# Designing a minibinder for the FLJ37770-like protein

The target is the FLJ37770-like protein from Endopterygota.

Target sequence: MNFEQRANIKFCFKLGKTFTETHNLMKQVYGDNCVARASVYEWYTRFKNGREDINDDAHTGRPKSTINENSIEVVRNFIKHEPKSSVRYMEMELNITKSTIYRILTEHLGLQKVGLVTR

Starting binder: SERMAFYLRFNRLAARQGLDAFREKAAEDGDENAEEKLRALTRRIRSLMAENLALYREEFGDQ

Every structure and binding outcome here comes from prediction, and nothing has been measured.

## The helices facing target Phe11

Round 1. Does A14L send binding up, down, or leave it flat?

Result: Down, by prediction. Ala14, on the binder's first helix, rests against target Phe11. With leucine, the binder cannot be placed reliably, which suggests there is room only for a small side chain.

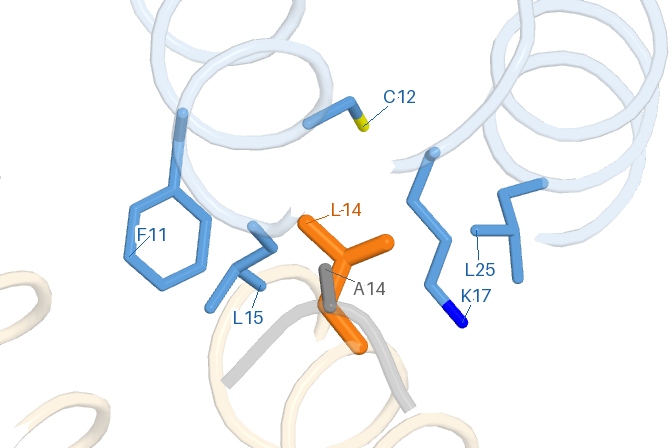
A14L near target Phe11, Cys12 and Leu15, with the old side chain gray, the new one orange and target residues blue. Each close-up shows one of several predicted models, with close polar atoms joined by dashes; the text follows the consensus of the predictions, so the two can differ.

Round 2. Is F10W likely to harm binding?

Result: Yes, it is predicted to be harmful. Binder Phe10 nestles among target Asn8, Cys12, Leu25, Met26, Val29 and Tyr30. The tryptophan variant has no dependable pose, perhaps because its double ring overfills this largely nonpolar pocket.

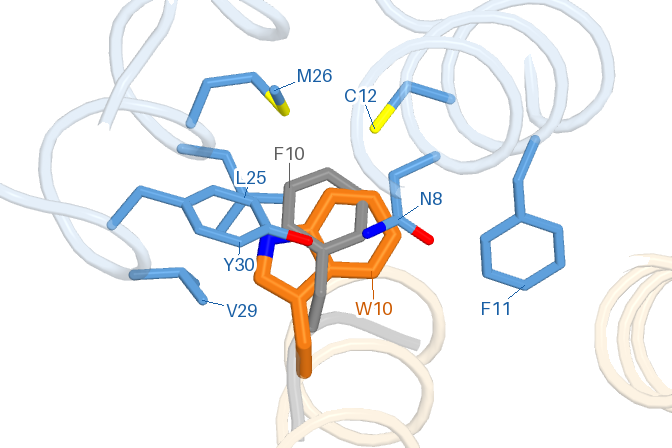
F10W among target Asn8, Cys12, Leu25, Met26, Val29 and Tyr30.

Round 3. Is the M49W version a better binder than the working design, still the starting sequence?

Result: No, it is modelled as poorer. Met49, on the binder's second helix, lies against target Phe11. Tryptophan leaves the docking uncertain; a rigid ring may not fit where flexible methionine does.

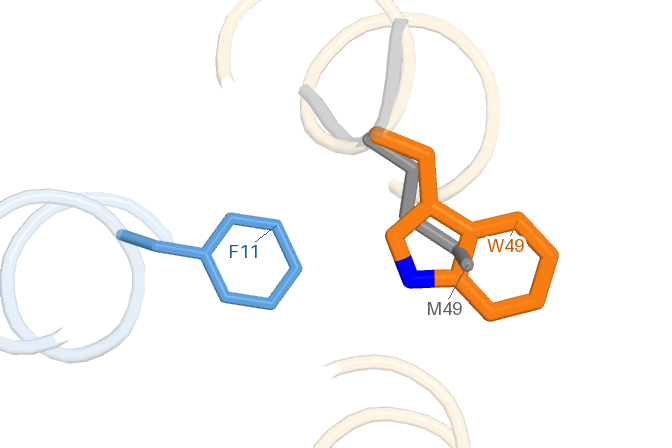
M49W laid onto the earlier design's pose, beside target Phe11.

## The rim and the central pocket

Round 4. Does the E58M variant hold the target as well as before?

Result: Yes, about as well in the prediction. Neither glutamate nor methionine at binder position 58 keeps steady contact with the target, which may explain the tie. Glu58 stays.

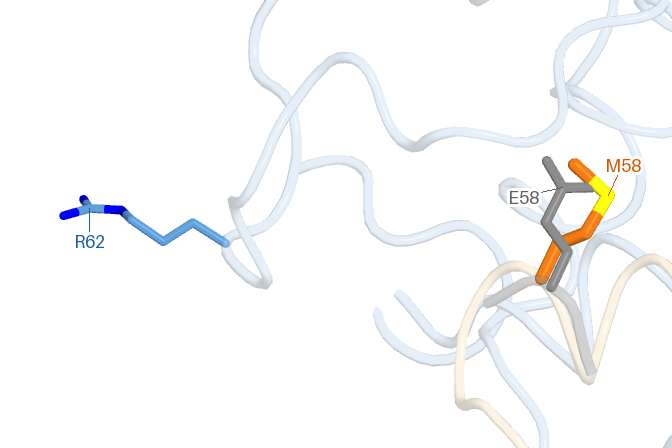
E58M with target Arg62.

Round 5. Would Q17I tighten or loosen the grip?

Result: The predicted grip loosens. Binder Gln17 hydrogen-bonds to target Lys17. Isoleucine's side chain cannot do this, a plausible reason why the variant finds no convincing placement.

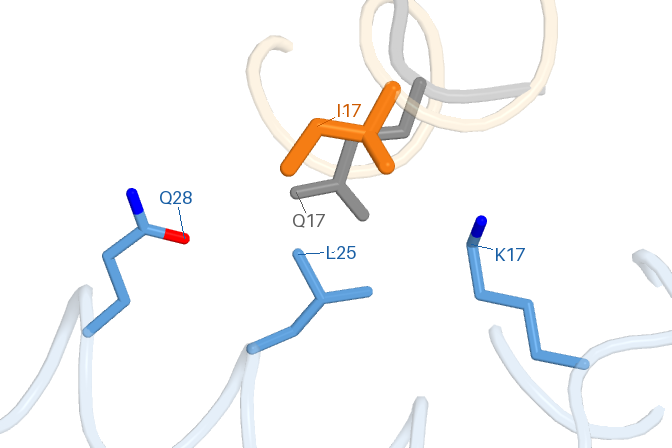
Q17I near target Lys17, Leu25 and Gln28.

Round 6. Up, down or flat: how does F10Y affect binding?

Result: Computed binding goes down. Tyrosine adds only a hydroxyl to binder Phe10, yet the fit against target Leu25, Met26 and their neighbours gives way to an uncertain pose. As with tryptophan, extra size or polarity seems unwelcome.

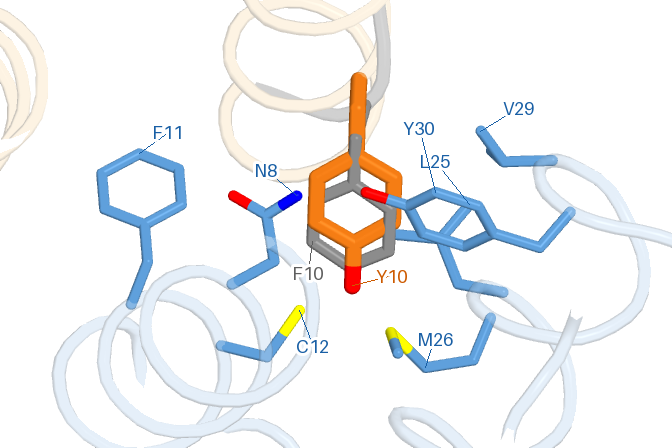
F10Y among target Cys12, Leu25, Met26, Val29 and Tyr30.

## Around target Lys14, Leu15 and Lys17

Round 7. Is L48W likely to be harmful to binding?

Result: Yes, harm is expected. Binder Leu48 leans on target Phe11 and Lys14, whose long side chain offers some nonpolar surface. Tryptophan yields no trustworthy complex, possibly through crowding.

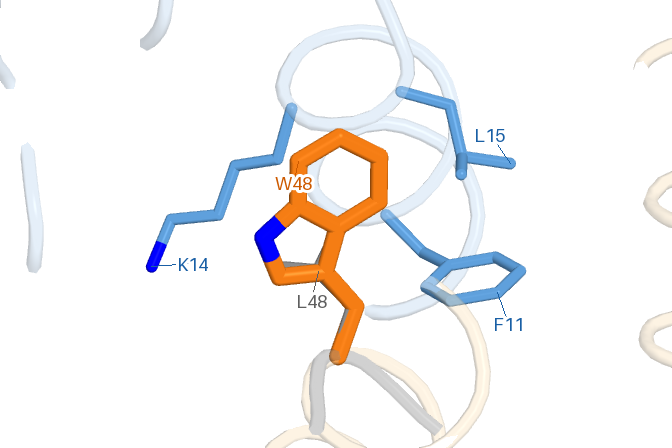
L48W laid onto the earlier design's pose, with target Phe11, Lys14 and Leu15.

Round 8. Does A15F make a better binder than the working design?

Result: No, a poorer one is predicted. Binder Ala15 only grazes target Leu15. Phenylalanine may be too large for the gap, though without a reliable pose this remains an inference.

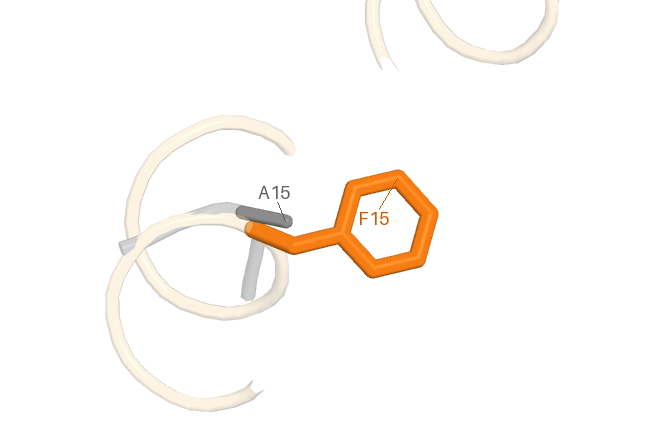
A15F laid onto the earlier design's pose, with no target residue close enough to draw.

Round 9. Does the G18T variant still hold on as well?

Result: Yes, and it is predicted to hold far better. Binder Gly18 merely brushes target Lys17, whereas Thr18 hydrogen-bonds to this loop residue. Elsewhere, binder Phe60 gains contact with target Glu4. The new bond probably helps, and replacing flexible glycine may also steady the helix. G18T enters the working design.

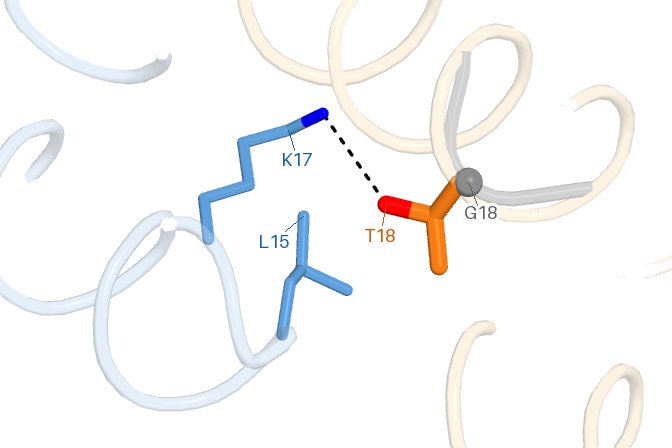
G18T near target Leu15 and Lys17, with the old binder laid onto the new pose.

Round 10. Would A15V tighten or loosen the grip?

Result: Neither, by prediction. Binder Val15 reaches target Phe11 and Leu15, where alanine only skims Leu15. The position seems to tolerate modest growth, but the added contact brings no clear benefit. Ala15 stays.

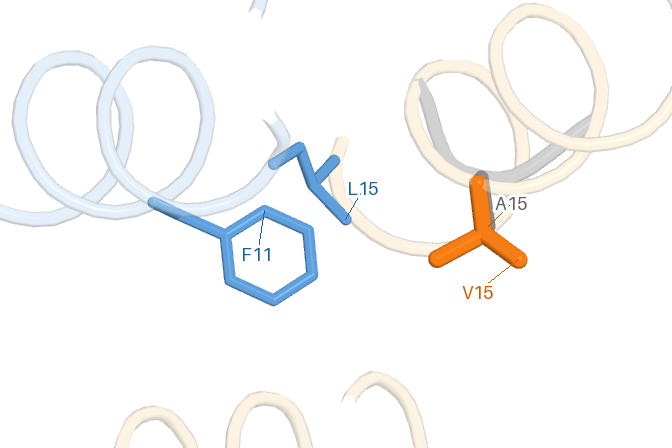
A15V beside target Phe11 and Leu15.

## The periphery and target Val29

Round 11. Does E58Y move binding up, down, or leave it flat?

Result: Down in the model, so Glu58 remains. Neither residue at this binder position touches the target consistently. The contacts do not explain why tyrosine does harm when methionine is tolerated.

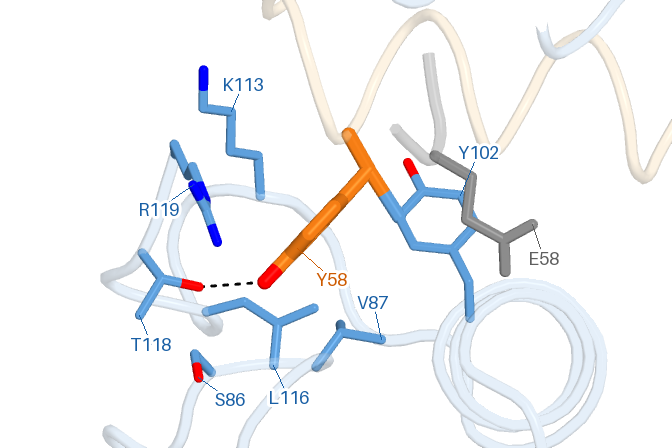
E58Y with target residues including Val87, Tyr102, Leu116 and Arg119.

Round 12. Is L13M likely to harm binding?

Result: No, it is expected to be neutral. In the working design, binder Leu13 lightly touches target Leu25, Gln28 and Val29. Methionine settles more fully against Leu25 and Val29, but either nonpolar side chain appears adequate. Leu13 stays.

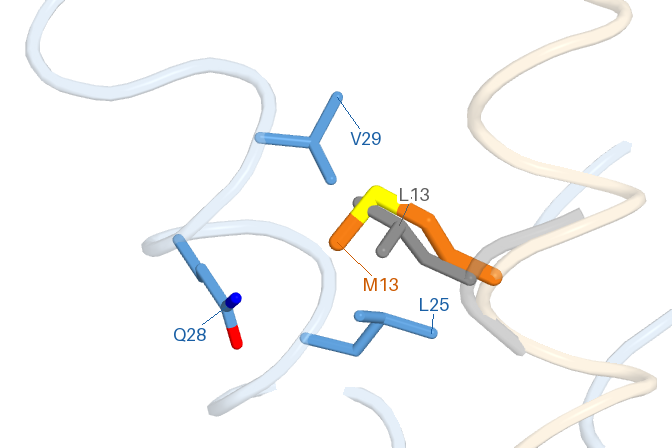
L13M near target Leu25, Gln28 and Val29.

Round 13. Is the F6K version a better binder than the working design?

Result: Yes, it is predicted to be better. Binder Lys6 lies against target Val29 and Tyr30, as phenylalanine does, while binder Leu48 loses a contact with target Leu15. These contacts do not explain the gain. Lysine's carbon chain may preserve the packing while its charged tip favors water. F6K is carried forward alongside G18T.

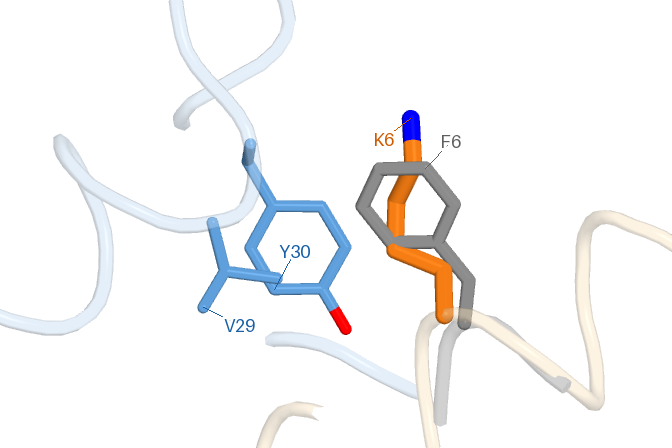
F6K beside target Val29 and Tyr30.

## Target Glu4 and Asn8, and the surface beyond

Round 14. Does the Y7F variant hold the target as well as before?

Result: Yes, and even better by prediction. Binder Tyr7 contacts target Glu4, Ala7 and Asn8; phenylalanine keeps Glu4 and Asn8. The hydrogen bond from binder Thr18 to target Lys17, which varies between models, reappears. Removing the hydroxyl may spare the cost of partly burying a polar group. Y7F joins the working design.

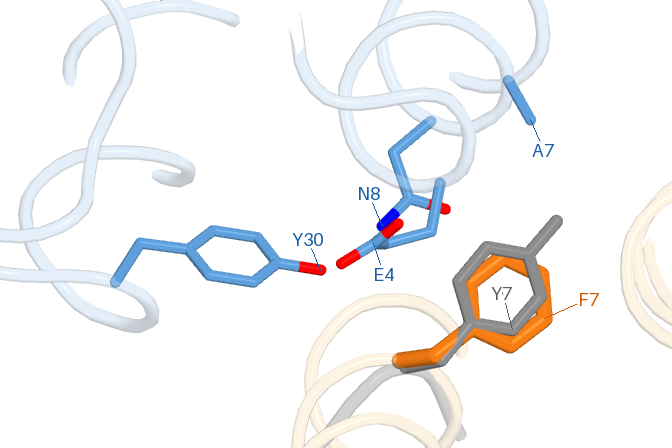
Y7F near target Glu4, Ala7, Asn8 and Tyr30.

Round 15. Would F7Q tighten or loosen the grip?

Result: The modelled grip loosens. Binder Gln7 trades ring packing against target Glu4 and Asn8 for hydrogen bonds to Asn8 and Tyr30. Binder Phe10 gains contact with target Phe11, but binder Asn11 loses its bond to Asn8. The new bonds apparently do not repay these losses, so Phe7 stays.

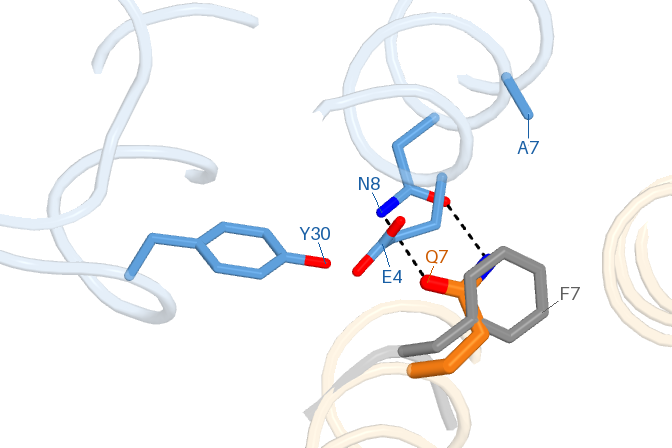
F7Q near target Glu4, Ala7, Asn8 and Tyr30.

Round 16. Up, down or flat: what does E24K do to binding?

Result: Predicted binding is flat. Binder position 24 makes no lasting target contact with either residue, which probably explains why reversing its charge matters little. Glu24 stays.

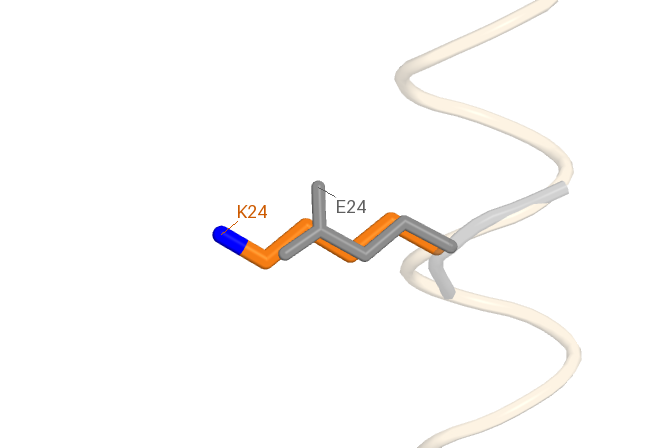
E24K, with no target residue close enough to draw.

## The whole interface

The best design combines F6K, Y7F and G18T. It has a confidently modelled interface and is predicted to bind far better than the start.

Final binder: SERMAKFLRFNRLAARQTLDAFREKAAEDGDENAEEKLRALTRRIRSLMAENLALYREEFGDQ

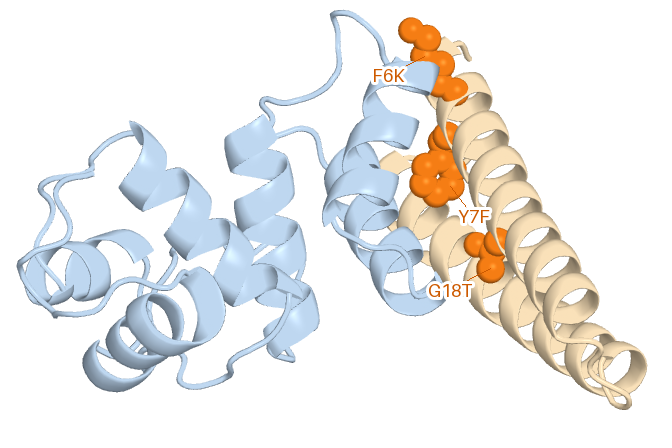
The final complex, with the target pale blue, the binder pale orange and side chains that differ from the start as orange spheres.

The predictions favor a closely fitted nonpolar centre. Binder Phe10 fills the pocket around target Cys12, Leu25, Met26 and Val29, while small Ala14 and medium-sized Leu48 and Met49 of the binder surround target Phe11. Nearby, binder position 7 does best with phenylalanine, and position 6 prefers lysine to phenylalanine.

Around this centre they favor polar partners: binder Gln17 and Thr18 for target Lys17, and binder Asn11 and Asn52 for target Asn8. Binder Arg44 bonds to the backbone of target Lys14, and binder Glu51 forms a salt bridge with it. Of these, only positions 17 and 18 are tested directly.

The predictions argue against enlarging binder Phe10 or Ala14, placing phenylalanine at 15 or tryptophan at 48 or 49, and using glutamine at 7, isoleucine at 17 or tyrosine at 58. They favor keeping the centre's fit and offering hydrogen bonds to target Lys17 at its edge.